A lysine in a loop of the archaeal molybdenum cofactor biosynthesis protein MoaB offers a binder a positive charge, a long greasy stem and, right next door, a leucine. An 81-residue minibinder was modelled against this site and then edited. The structures and binding changes described here are computer predictions, not laboratory observations.

The target: MKSETSKLHKQQSSDDIECGLITLSDSRKSEKLDLSGKYIAEEIESRYTLKSRKLIPDEPKDLTDAIDDMISEGIDVILTNGGTGLDERDITVETVEALFEKKIDGFGELFRAKSFEEIGSAALLSRATAGVYKKTIIFSMPGSPNAVKTALGLIIDELPHFVHHVKK

The starting binder: SPAAAGAEGEPFTADDVQELRAHFRDFMRQYGLDDPELLEAYAAELEKLIGTKDYSAVYAVVMRAGADMEKRVKALREARQ

The predicted pose of the binder on its target:
Amino acid sequence: MKSETSKLHKQQSSDDIECGLITLSDSRKSEKLDLSGKYIAEEIESRYTLKSRKLIPDEPKDLTDAIDDMISEGIDVILTNGGTGLDERDITVETVEALFEKKIDGFGELFRAKSFEEIGSAALLSRATAGVYKKTIIFSMPGSPNAVKTALGLIIDELPHFVHHVKK
Amino acid sequence: SPAAAGAEGEPFTADDVQELRAHFRDFMRQYGLDDPELLEAYAAELEKLIGTKDYSAVYAVVMRAGADMEKRVKALREARQ
């Protein structure tokens, strides 16, 4: 499972990256069926440190509070999954983008380009975003297991490089 | 992975299947896929896992279901063009 990512792995001295994980879902009451969150947690812990993991409802205040708590814990990277659709209750993209001091437009662009290979023009509906807030980098992605696998494939090897630039 | 879990979890239940069925339905609604036979085929696979503590097996079914649904969504979009 790891051979292709290790072929592209960059040598970084900051493999002690501390990550936070937020799952947004109104329907999930526990981590038991948070299969996407489980996948992200396992991928992060194989290379870095998962310092905090939260399951919250699709509420803007709960999301901003969770983000602020994680920043206060010294977390370098926050990964959110869920709440990125177009339903009125899908508030993740609008919430985090209102926080961003700098937006990383390339993440959403590459995510949709990969999604186009998978679902064709339906990828127009696939929202993902990333940005910098209080020296912390935030990646927000859809909550399906296939979507989180796609998003992690774009970023997991590059996290130390991103943190290095954000913390400077 | 089962090795990373390290502990005995709660068994997978019929209520869990209903929750995953709703998630499949939400995906289909979001991307305009109307395929109840595909949904129920994967729900039936999940029903065979009721009682398991091996959530890696549940994850594998969900991943296959998602991939198949994505293929159907892509095919629908290509047929429209």

That lysine and leucine are the target's K32 and L33. The binder met them with its opening loop and first helix, while its third helix reached the target's L35, Y39, P145 and I119. Each mutant was built from, and compared with, the best binder so far, called the working design.

The first mutant combined D16S and E70S, and predicted affinity was far lower. In the first helix, D16 had formed a salt bridge with the target's K32. In the third, E70 had rested against the target's I119 and N146, near the like charge of E118. Serine is too short and neutral to reproduce either role, but the mutant could not be placed reliably, so its contacts are unknown.

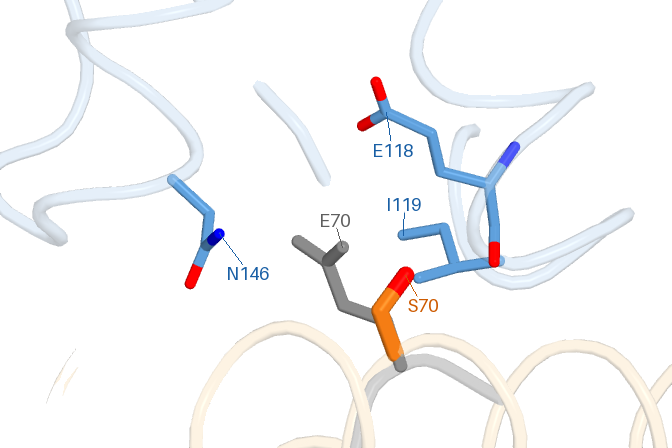
E70S laid onto the earlier pose beside the target's E118, I119 and N146, with the old side chain gray, the new one orange and target residues blue. Only one of the repeated predictions is pictured each time, with dashes for its possible hydrogen bonds; the text goes by what most predictions agree on, which may be fewer bonds.

Y31W, K74D and Q81W together also gave far lower predicted affinity. Y31, in the first helix, had hydrogen-bonded to the target's S126, while K74, in the third, had bonded to the backbone of the target's E117. The terminal Q81 had no lasting partner. The new pose was uncertain, but tryptophan lacks tyrosine's hydroxyl, and aspartate at 74 could bring negative charge toward the target's E117 and E118.

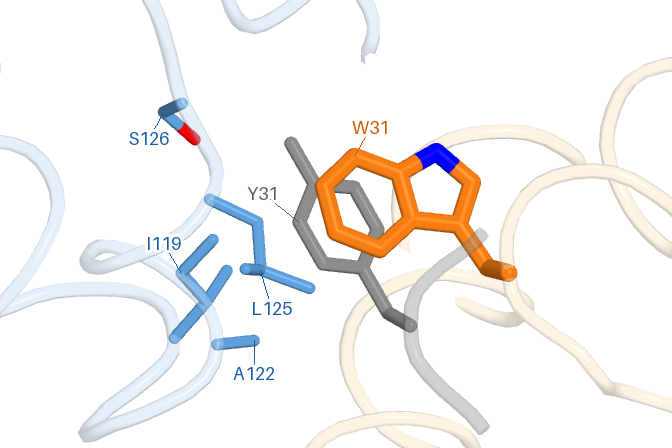
Y31W with the target's I119, A122, L125 and S126.

With E70D and K71E, predicted affinity was essentially unchanged. The shorter D70 hydrogen-bonded to the target's N146 but remained near E118, so the likely repulsion persisted. Neighboring K71 had only grazed the target's E118, and had little to lose. The starting binder remained the working design.

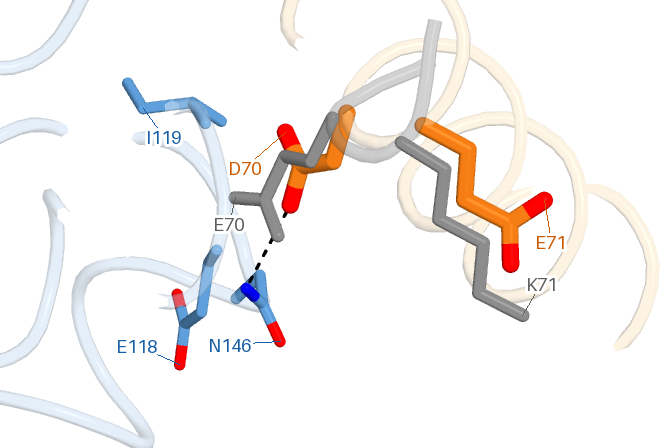
E70D and K71E near the target's E118, I119 and N146.

Next came E10D and Y59L, for which predicted affinity was far higher. Shortening loop residue 10 cost its salt bridge to the target's K32. In the third helix, however, L59 kept tyrosine's contacts with the target's L35 and Y39 and added K38 and P145. The binder's V58 also reached the target's L35, and M63 reached Y39. A compact leucine may have let the helix settle closer, though it was not tested alone. Both substitutions entered the working design.

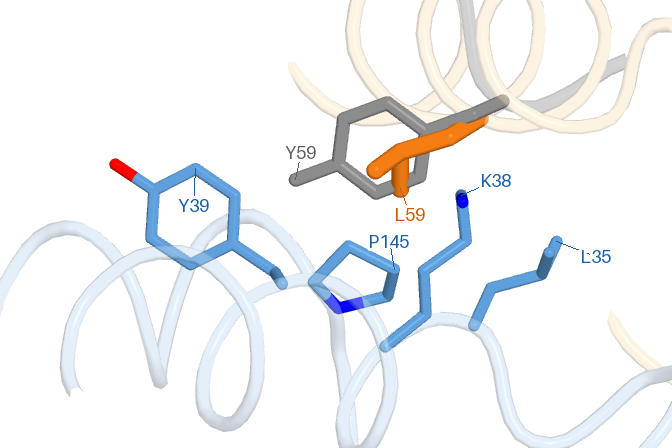
Y59L among the target's L35, K38, Y39 and P145.

Pairing E70D with R77S left predicted affinity about level, and neither was kept. Aspartate again touched the target's I119 and stayed near E118. Late in the third helix, R77 had only been skimming the target's I119, S121 and A122, which probably made it cheap to shorten.

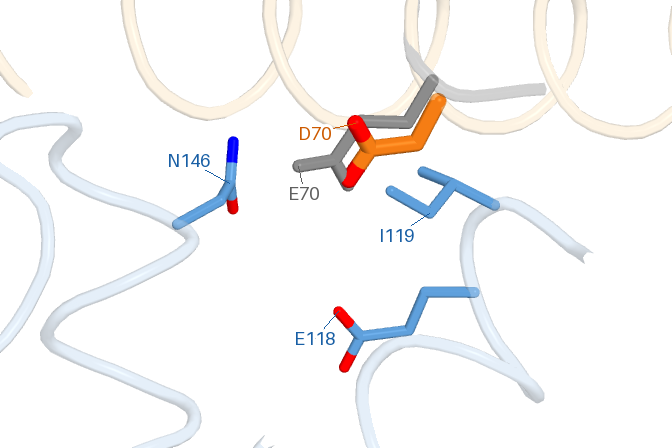
E70D beside the target's E118, I119 and N146.

Predicted affinity for F12L with D16A was far lower. Loop residue F12 and D16 had both leaned on the target's L33, and D16 had paired with K32. No dependable pose emerged, but a smaller hydrophobe and a missing charge could both loosen the hold on this target loop.

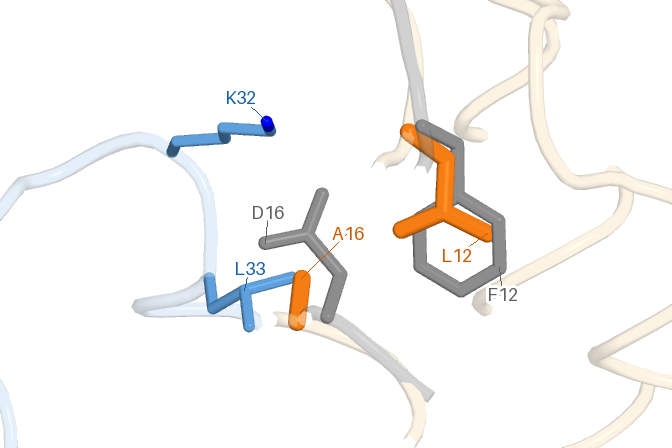
D16A and F12L laid onto the earlier pose, with the target's K32 and L33.

A4P, D16E and K74M came as a trio, and predicted affinity was lower. Position 4 stayed clear of the target. E16 preserved the salt bridge to the target's K32, although F12 slipped off L33. Methionine at 74, lacking lysine's amino group, lost the hydrogen bond to the target's E117 backbone as well as contact with I119. Either disturbance could have contributed.

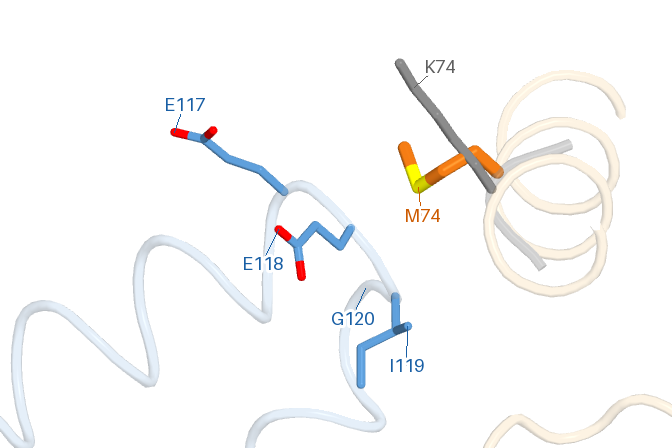
K74M by the target's E117, E118, I119 and G120, with the old binder laid onto the new pose.

The mutant carrying V58L and R77Q had lower predicted affinity too. Q77 gained hydrogen bonds to the target's S121, which ought to help. L58 touched the target's L35 as valine had, but the binder's L59 lost its own contact there. The larger neighbor may have crowded it out, at a cost the new bonds did not repay.

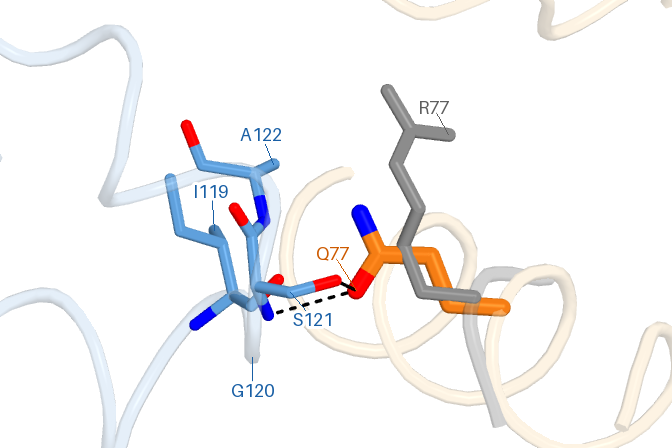
R77Q with the target's I119, G120, S121 and A122.

For L20Y, E70D and K74A, predicted affinity was far lower, and the model could not settle on a pose. Since E70D had twice been tolerated, suspicion falls on the others. Tyrosine may be too bulky where the first helix's L20 met the target's L33, and alanine cannot supply K74's hydrogen bond to the target's E117.

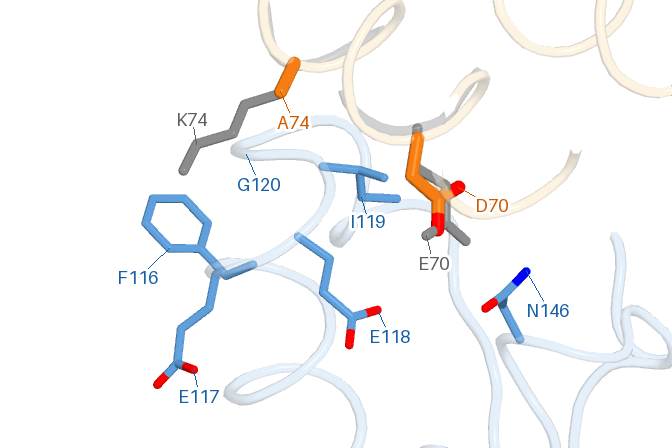
E70D and K74A near the target's F116 to G120 and N146.

A4S, D10E and H23E yielded higher predicted affinity. In the first helix, H23 had by now lost its initial hydrogen bond to the target's R28, and glutamate supplied a salt bridge to that arginine. Restored E10 lay against the target's K32 more fully than aspartate had, while S4 merely brushed the target's R53. The new charge pair is a plausible source of the gain, and all three substitutions joined the working design.

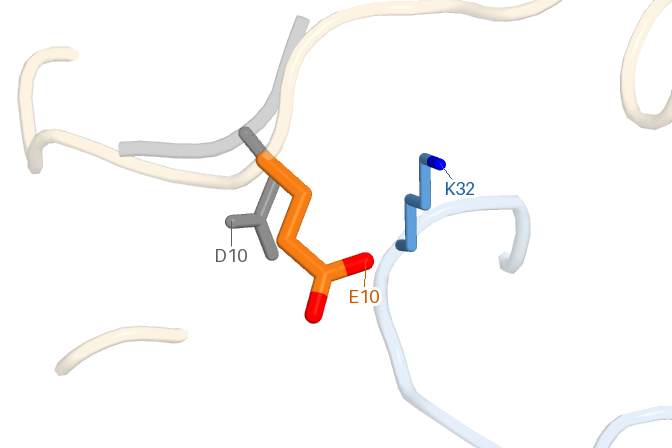
D10E beside the target's K32.

When D16G was combined with E70Q, predicted affinity was lower. Glutamine removed the like-charge pairing with the target's E118 and still touched I119. Glycine, though, gave up the salt bridge to the target's K32, and the binder's P11 lost its backbone hydrogen bond to that lysine. These losses, perhaps with glycine's tendency to weaken helices, seem to have outweighed any relief.

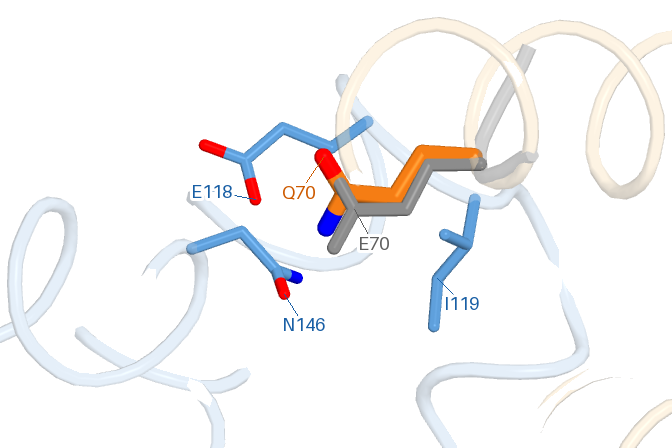
E70Q with the target's E118, I119 and N146.

Two third-helix substitutions followed, V62F and E70F, and predicted affinity was higher. F62 kept valine's contacts with the target's L35 and P145 and extended to S36. F70 replaced an acid with a neutral ring lying against the target's E118, I119 and N146. The binder's F27 also gained contact with the target's G143 and S144. Fuller packing and less repulsion could both have helped, and the pair became part of the working design.

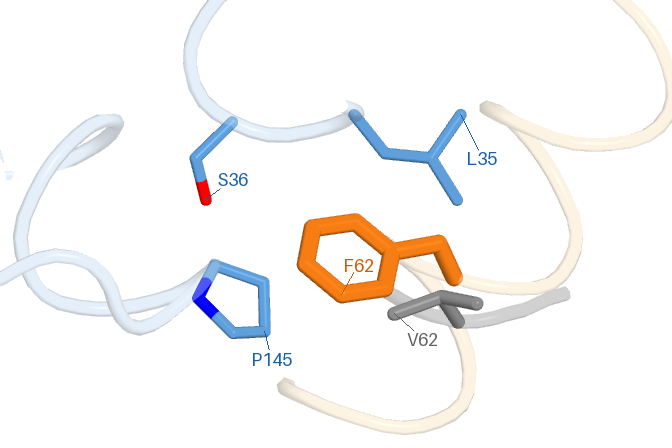
V62F among the target's L35, S36 and P145.

L59V with F62M resulted in lower predicted affinity. Valine no longer reached the target's K38, and methionine held L35 but let go of S36 and P145. The binder's F27 also came away from the target's G143 and P145. The smaller or more flexible side chains apparently filled this patch less well.

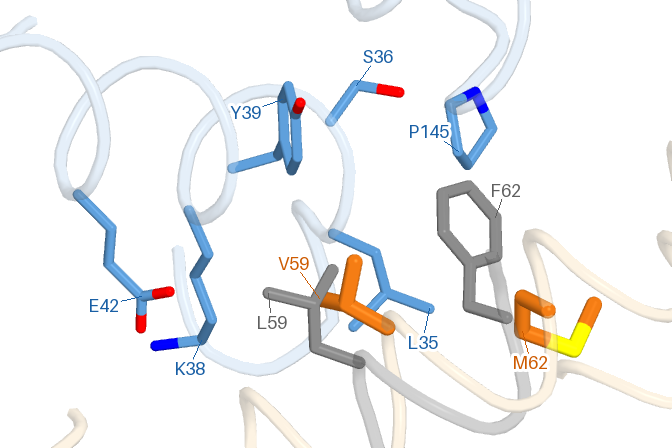
L59V and F62M with the target's L35, S36, K38, Y39, E42 and P145.

P2K and A67L made no real difference to predicted affinity and were not carried forward. Position 2 remained away from the target, and in the third helix leucine grazed the target's N146 just as alanine had. The extra bulk found little to touch.

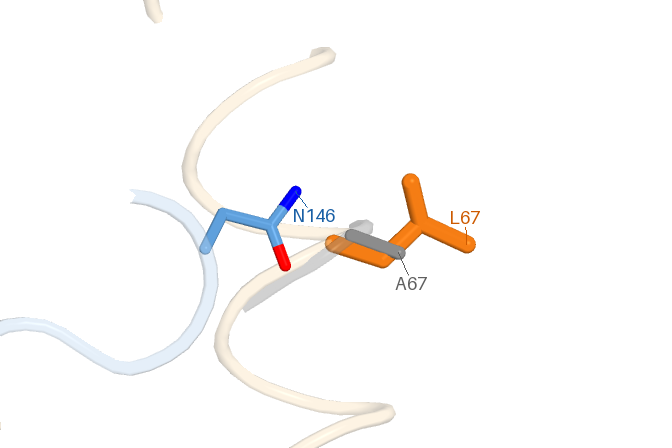
A67L next to the target's N146.

In the first helix, E19I and L20W produced far lower predicted affinity. Isoleucine kept contact with the target's L33 but could not replace E19's salt bridge to R28. L20 had nestled against the target's L33 and L35, whereas tryptophan made no lasting contact. As with tyrosine earlier, a large ring may not fit here.

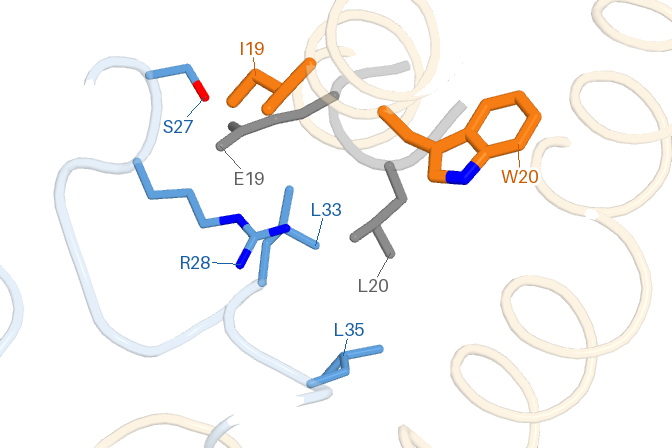
E19I and L20W near the target's S27, R28, L33 and L35.

With E19L and F62M, predicted affinity was lower. Position 19 again lost its salt bridge to the target's R28, and M62 again retained only the target's L35. The binder's F27 withdrew from the target's G143 and P145, and new contacts from L59 and M63 evidently did not compensate.

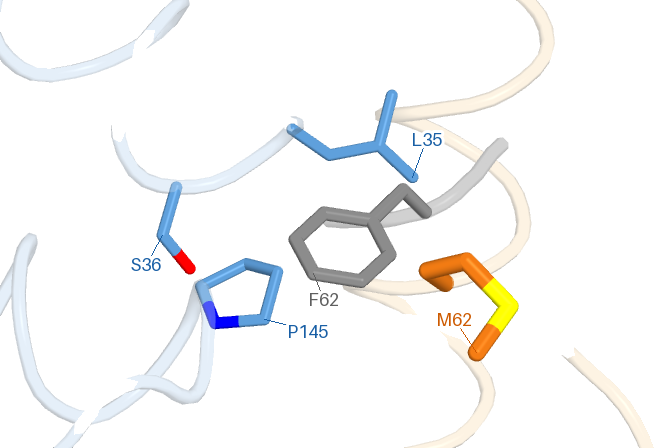
F62M with the target's L35, S36 and P145.

The best binder overall was therefore the working design that acquired V62F and E70F. It differed from the start by those substitutions plus A4S, H23E and Y59L, with far higher predicted affinity and a confidently modelled interface.

Its sequence: SPASAGAEGEPFTADDVQELRAEFRDFMRQYGLDDPELLEAYAAELEKLIGTKDYSAVLAVFMRAGADMFKRVKALREARQ

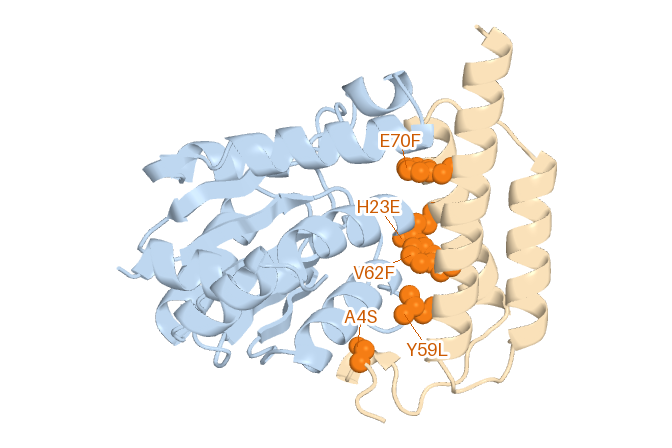
The final complex, with the target pale blue, the binder pale orange and side chains that differ from the start as orange spheres.

Because substitutions always came in groups, the lessons are inferences. The predictions favor acids facing the target's basic loop: binder D16 and E10 for K32, and E19 and E23 for R28. Beside them, F12 and a modestly sized L20 cover the target's L33. Along the third helix they favor close hydrophobic packing, with V58, L59, F62 and M63 over the target's L35, Y39 and P145, supported by F27 from the first helix. At binder position 70, a neutral aromatic seems to suit the target's E118 and I119.

The predictions argue against removing the charge at binder position 16 or 19, putting large rings at 20, or trading F62 for methionine. Every mutant that replaced K74 also fared worse, although that lysine had no steady contact in the final model. Binder positions 2, 67 and 71 appeared to offer little. What the models favor is a binder that pairs with the charged loop and fills the neighboring hydrophobic surface without crowding it.